Minibinder design against the ATP-PPase domain of GMP synthase

The binder covers a surface on the ATP-PPase domain of glutamine-hydrolyzing GMP synthase from Flavobacterium psychrophilum. This surface spans a helix bearing both hydrophobic and charged side chains, neighboring strands and several loops.

Target sequence: FTPNAFVSDMVAELKEKLQDDKVVLGLSGGVDSTVAAVLLHQAIGKNLYCIFVNNGLLRKNEFQSVLDQYKGMGLNVKGVDAGDRFLSELAGISDPETKRKTIGRVFIEVFDDESKIIENVKWLAQGTIYPDVIESVSVKGPSATIKSHHNVGGLPDYMKLQIVEPLRMLFKDEVRRVGATLGIDAELLGR

Starting binder, 82 residues in four helices: GFVERQMRRYFRMKRQFENLDDDDEEGAQELLDAIKEFIDDNPGMRTDSVKKLLGMPVSKEVLRQLLIYIHLFIQAIEAYDQ

Predicted structure:
């Protein structure tokens, strides 16, 4: 495995697959989604639409700092400050499990709302990596995409996105090595 | 930990989906039942969109979109734990 070869091959594959299509990606501030975003940006540029949500538990300076770093990498990123919403919904809640569930719900709601706004989006990108649990490894071959069946009536267009998973064949240490090759700040890679 | 357990649940359901034949109604219902169990453990996931999907006849497209929301949920809570 060489990170430079992977980057070259994956960028070429993504260019061929995605062409001029618009792609939406949720940024969590984690290493996987960040590396996926930078790879896709090299392939499709401004057609990648990143959504980065302040969950209210980031310090105010930290949210803006990370958002500025994403923009400094050239990413087309929209920061959504949901801090007041998260804090109001977490008021009086001390249970860590309940907090996690609330944070997850609000992220879904914000991502859903923002995805509706992107006109003609065709793909959802996910920073999925190779699972480290061997539970009867999938034998469906090297499919990088969950295919959409267009015969389902009644679903809105933003729920019919095709999926692209640039990192699905990589282990976590390989993702970090690819990130370093892409020039991603060591602070972001170590988050 | 909690996030790791939720991610394992997600990958199990994702594999069920990937192995699901288009005409396998029993398999589709089994996957929907697993998804509903995940959502019952995480009732805040019942956004308007999730409720709409749960009210629709089961199909591969409905199951795929529910799995997308599960992954988004886990992605968000993973970032919080960091």
């Amino acid at each position: 495995f060489t990170p430079n070869a992977f980057v070259s091959d994956m960028v070429a594959e993504l260019k061929e697959k995605l062409q001029d299509d618009k792609v939406v990606l949720g940024l969590s501030g984690g290493v996987d989604s960040t590396v996926a975003a930078v790879l896709l940006h090299q392939a499709i540029g401004k057609n990648l639409y990143c959504i980065f949500v302040n969950n209210g538990l980031l310090r105010k300076n930290e949210f803006q700092s990370v958002l500025d770093q994403y923009k400094g990498m050239g990413l087309n990123v929209k920061g959504v400050d949901a801090g007041d919403r998260f804090l109001s919904e977490l008021a009086g809640i001390s249970d860590p499990e309940t907090k996690r569930k609330t944070i997850g719900r609000v992220f879904i709601e914000v991502f859903d709302d923002e995805s509706k706004i992107i006109e003609n989006v065709k793909w959802l990108a996910q920073g999925t990596i190779y699972p480290d649990v061997i539970e009867s490894v999938s034998v469906k071959g090297p499919s990088a995409t969950i295919k959409s069946h267009h015969n389902v009536g009644g679903l809105p267009d933003y729920m019919k996105l095709q999926i692209v998973e640039p990192l699905r064949m990589l282990f976590k240490d390989e993702v970090r090595r690819v990130g370093a090759t892409l020039g991603i700040d060591a602070e972001l890679l170590g988050r | 930990g909690f996030v790791e357990r939720q991610m394992r649940r997600y990958f199990r359901m994702k594999r069920q989906f990937e192995n699901l034949d288009d005409d396998d109604e029993e398999g589709a219902q089994e996957l929907l039942d697993a998804i509903k169990e995940f959502i019952d453990d995480n009732p805040g996931m019942r956004t308007d969109s999730v409720k709409k999907l749960l009210g629709m006849p089961v199909s591969k497209e409905v199951l795929r979109q529910l799995l997308i929301y599960i992954h988004l949920f886990i992605q968000a809570i993973e970032a919080y734990d960091q």

All structures and binding effects here come from computational prediction, and none from measurement. Each trial makes a replacement in the incumbent, the best design so far.

Trial 1. Tyr69→Ile changes a helix 4 residue that lies against target Ile108, Asp112 and Met159 and hydrogen-bonds to Asp112. The replacement is predicted to impair binding severely. No reliable placement of the binder emerges, so new contacts cannot be read. Isoleucine probably cannot supply the ring's reach or the hydroxyl's bond.

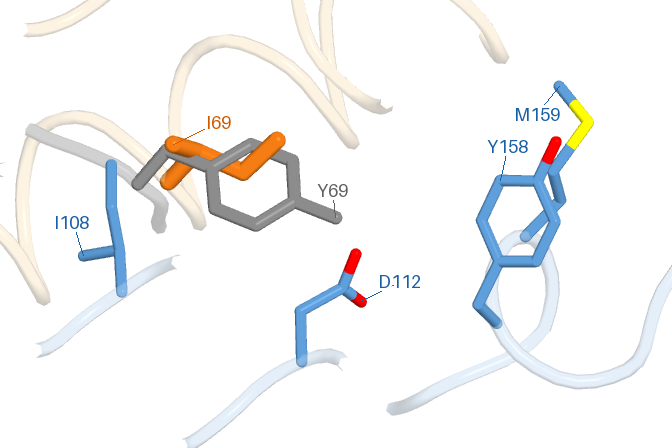
Tyr69→Ile, with the old side chain gray, the new one orange, and target Ile108, Asp112, Tyr158 and Met159 blue. In every panel, a dashed line is a polar contact in that particular model; a bond that most other predictions lack is treated as absent in the text.

Trial 2. Ala76→Met lengthens a helix 4 side chain that touches target Phe107. The variant comes out behind in the prediction. Methionine also reaches target Asn55 and Ile103, but the binder shifts and its Phe11 changes partners. There may be too little room here for a long side chain.

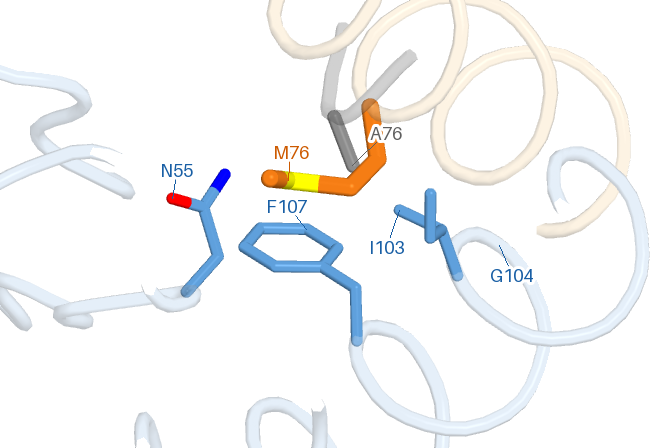
Ala76→Met beside target Asn55, Ile103, Gly104 and Phe107.

Trial 3. Glu61→Asn alters a helix 4 residue that contacts target Val152 and hydrogen-bonds to Ser148 and the His149 backbone. The modelled interaction gets much stronger, and this becomes the incumbent. Asparagine keeps the Val152 contact and bonds to the target's Met159 backbone. The binder shifts, bringing its Arg64 against target Gln162 and Ile163 while its Gln75 loses contacts. The gain may owe more to this repositioning than to the amide itself.

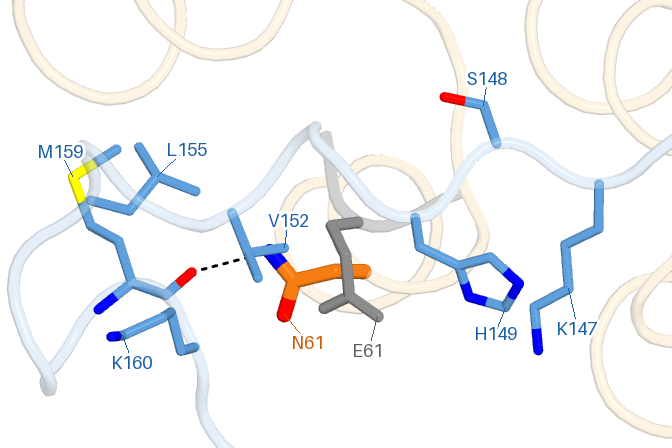
Glu61→Asn with target Ser148, His149, Val152 and Met159.

Trial 4. Asp81→Glu extends a helix 4 residue that forms a salt bridge with target Arg100. It is predicted to stabilize the complex slightly and is carried forward. Glutamate makes the same contacts, so its extra methylene perhaps just eases the geometry of the charge pair.

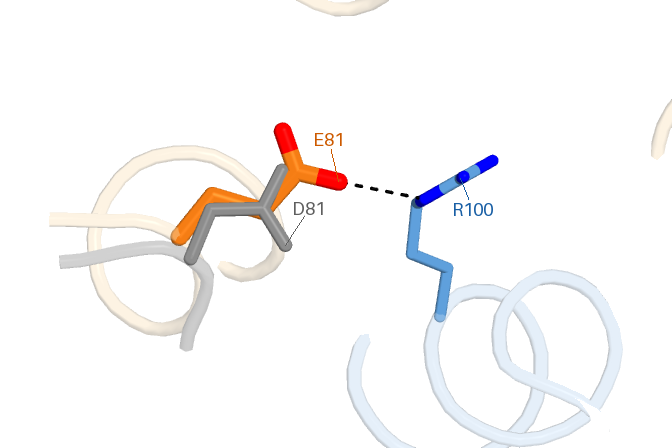
Asp81→Glu next to target Arg100.

Trial 5. Asp22→Glu lengthens a loop residue that only grazes target Lys147. Predicted binding is essentially unchanged, and the incumbent stays. Glutamate rests against target Ile146 and Lys147, but contacts elsewhere are both gained and lost, possibly cancelling out.

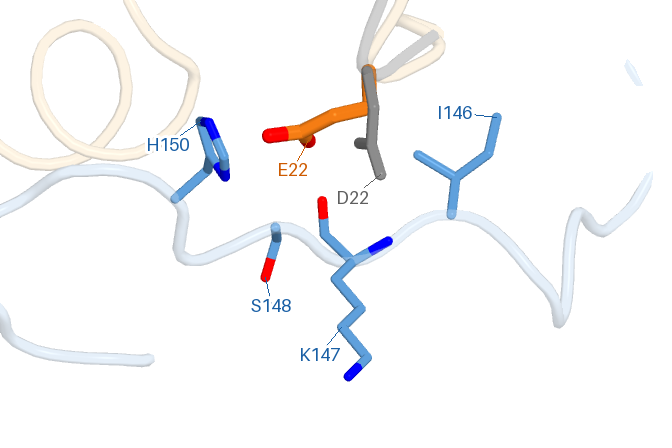
Asp22→Glu near target Ile146, Lys147, Ser148 and His150.

Trial 6. Phe11→Asn removes a helix 1 ring that leans on target Asp132. The two designs come out level in the prediction, so phenylalanine remains. Asparagine hydrogen-bonds to target Glu135, suggesting that this acidic patch accepts a polar contact as readily as an aromatic one.

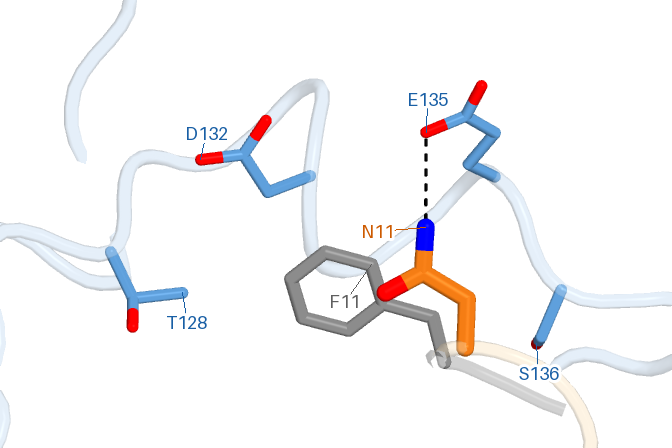
Phe11→Asn with target Thr128, Asp132, Glu135 and Ser136.

Trial 7. Ala76→Glu puts a charge where the binder's methyl group meets target Phe107. By the model, this variant is less likely to bind. Glutamate hydrogen-bonds to target Asn55 and touches Phe86, Ile103 and Phe107. As with methionine, bulk is a likely problem, and removing a carboxylate from water among hydrophobic residues may add to the cost.

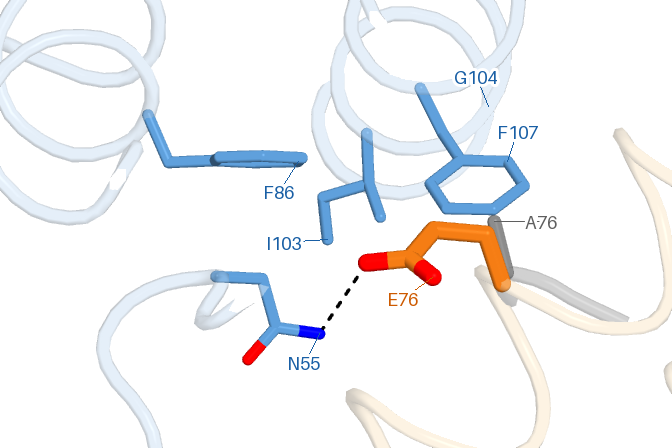
Ala76→Glu among target Asn55, Phe86, Ile103 and Phe107.

Trial 8. Arg15→Phe replaces a helix 1 residue that bonds to the target's Glu135 backbone and lies along Ser136 and Val137. The modelled interaction holds steady, and arginine stays. Phenylalanine retains only the Val137 contact. New contacts from other binder residues to target Pro142 and His150 may offset the lost bond.

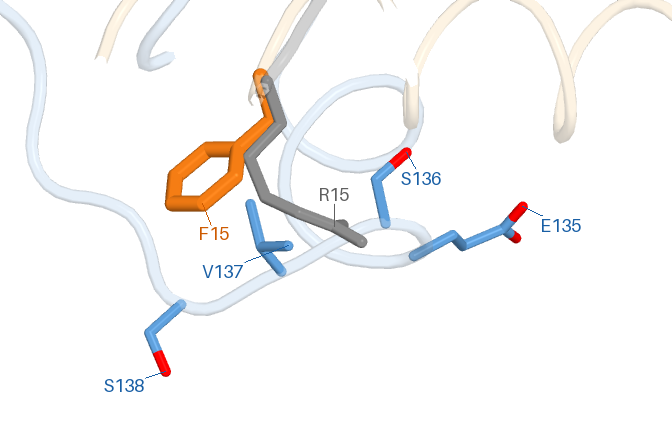
Arg15→Phe alongside target Glu135, Ser136, Val137 and Ser138.

Trial 9. Tyr69→Leu exchanges the helix 4 ring that, in this incumbent, contacts target Ile108 and hydrogen-bonds to Asp112. It is predicted to destabilize the complex greatly, and the model finds no trustworthy bound arrangement. With both leucine and isoleucine falling short, hydrophobicity alone seems insufficient, although neither trial separates the role of the ring from that of its hydroxyl.

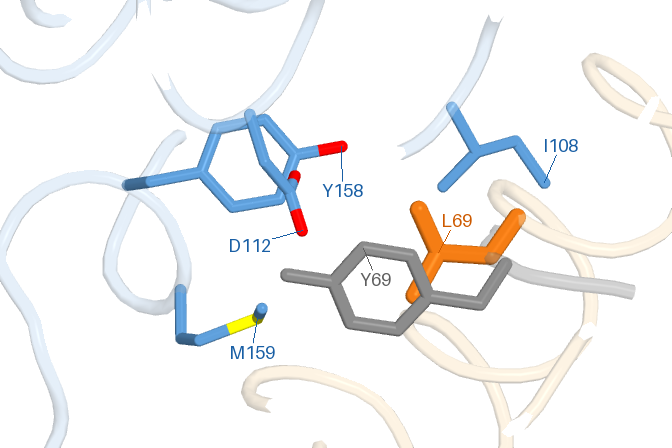
Tyr69→Leu facing target Ile108, Asp112, Tyr158 and Met159.

Trial 10. Glu18→Asp shortens a helix 1 residue that pairs with target Arg168 but also sits near the like-charged Glu165. The prediction shows no real change, and glutamate is retained. Aspartate only brushes target Arg168 and the loop from Gly141 to Ser143. Losing an attraction and a repulsion together plausibly evens out.

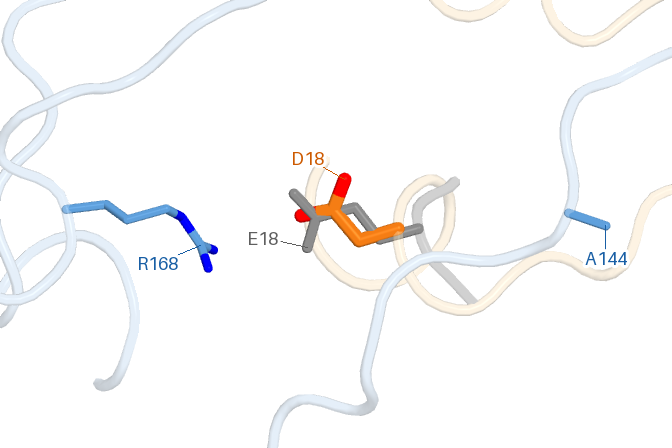
Glu18→Asp near target Ala144 and Arg168.

Trial 11. Asn19→Gln adds a methylene to a helix 1 residue resting on target Lys140. This is predicted to impair binding. Glutamine finds no lasting partner, and the binder's Phe11 and Arg15 lose contacts with target Asp132 and Ser136, respectively. The longer amide may disturb how helix 1 sits, though that helix also gains contacts, leaving the cause uncertain.

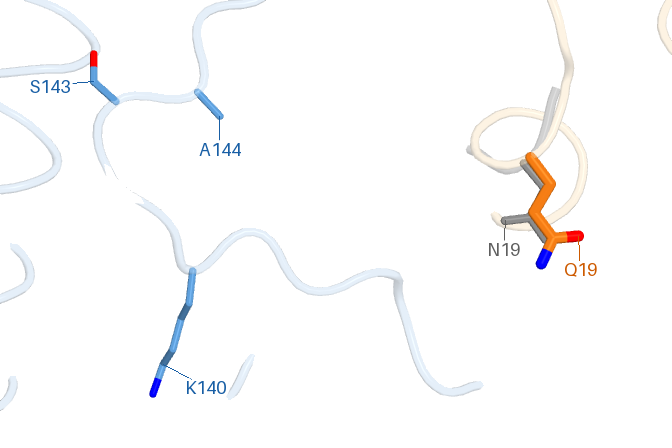
Asn19→Gln with target Lys140, Ser143 and Ala144.

Trial 12. Asn61→Glu restores the starting residue where asparagine touches target Val152 and Lys160 and bonds to the Met159 backbone. The variant comes out about even in the prediction, so asparagine stays. Glutamate contacts target Ser148, Val152 and Lys160 without that bond. The contacts do not explain why the reversal costs so little, and it cautions against crediting the large gain in trial 3 to one hydrogen bond.

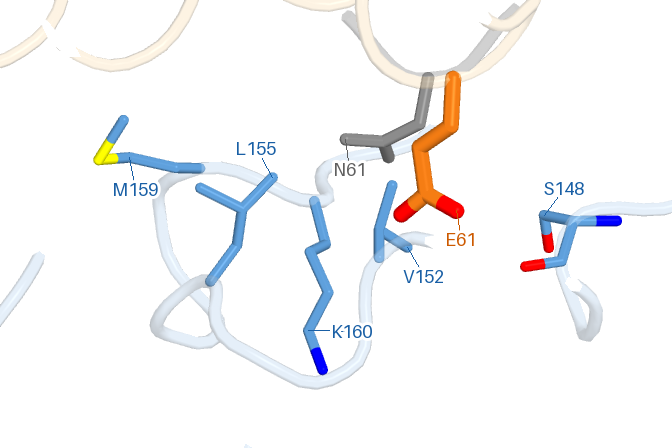
Asn61→Glu beside target Ser148, Val152, Met159 and Lys160.

Trial 13. Ala76→Gly removes the helix 4 methyl group that touches target Phe107. The replacement is predicted to improve binding and joins the incumbent. Glycine scarcely meets target Ile103 and Phe107, but the binder's Tyr10 and His71 gain contacts with target Gln126, and its Ile68 with target Leu161. Less bulk probably lets these residues settle in, despite glycine's usual cost to a helix. That reading also fits the methionine and glutamate results.

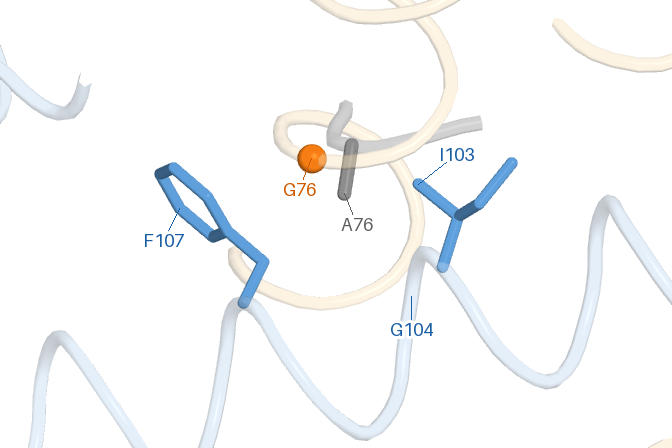
Ala76→Gly opposite target Ile103, Gly104 and Phe107.

Trial 14. Gln65→Met replaces a helix 4 amide that contacts target Met159 and bonds to the backbone of Tyr158 and Leu161. By the model, the variant is about as likely to bind, and glutamine is kept. Methionine lies against target Met159, Lys160 and Leu161, so added packing apparently makes up for the missing hydrogen bonds.

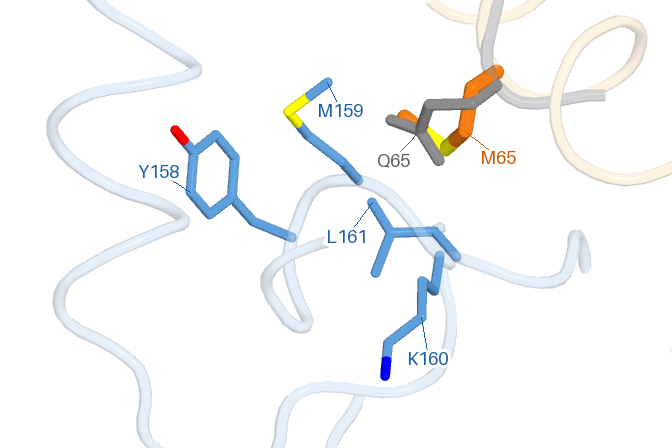
Gln65→Met with target Tyr158, Met159, Lys160 and Leu161.

Trial 15. Arg64→Glu reverses the charge of a helix 4 residue that touches target Gln162 and Ile163 and bonds to the Leu161 backbone. The modelled interaction gets slightly stronger, and the replacement is kept. Glutamate preserves the packing and bonds instead to the target's Ile163 backbone. A strand backbone offers both donors and acceptors, and a side chain that accepts a bond may fit a little better here.

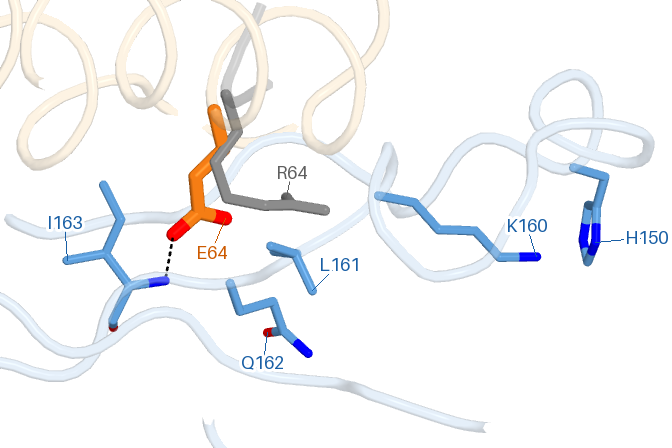
Arg64→Glu alongside target Leu161, Gln162 and Ile163.

The best design overall carries Glu61→Asn + Arg64→Glu + Ala76→Gly + Asp81→Glu. It comes out far ahead of the start in the prediction, with a confidently modelled interface.

Final binder: GFVERQMRRYFRMKRQFENLDDDDEEGAQELLDAIKEFIDDNPGMRTDSVKKLLGMPVSKNVLEQLLIYIHLFIQGIEAYEQ

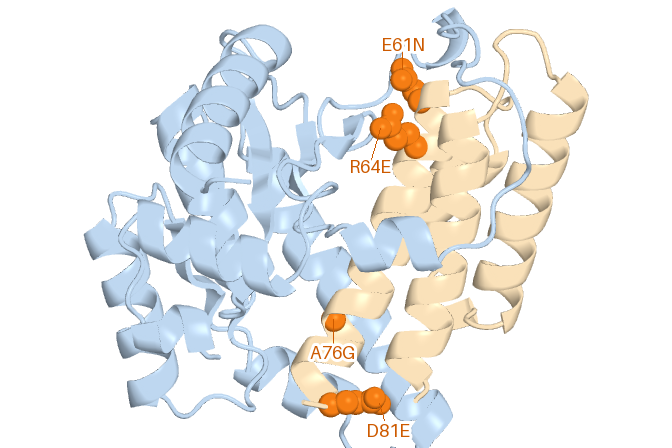
The final complex, with the target pale blue, the binder pale orange and the side chains that differ from the start as orange spheres.

The predictions favor a binder that engages this target mainly through helix 4. Binder position 69 calls for tyrosine, which lies against target Ile108 and hydrogen-bonds to Asp112. Around it, the binder's Ile68, Leu72, Phe73, Ile77 and Tyr80 provide hydrophobic packing, although none was varied. Position 76, facing target Phe107, does best with the least bulk.

Among the binder's polar contacts, the predictions slightly prefer glutamate at 81 for target Arg100 and at 64 for the target's Ile163 backbone. Asparagine suits position 61, though its advantage over glutamate is not consistent. Binder positions 11, 15, 18, 22 and 65 each tolerate the one alternative tried. The model argues against isoleucine or leucine at 69, long side chains at 76 even when they add contacts, and glutamine in place of Asn19.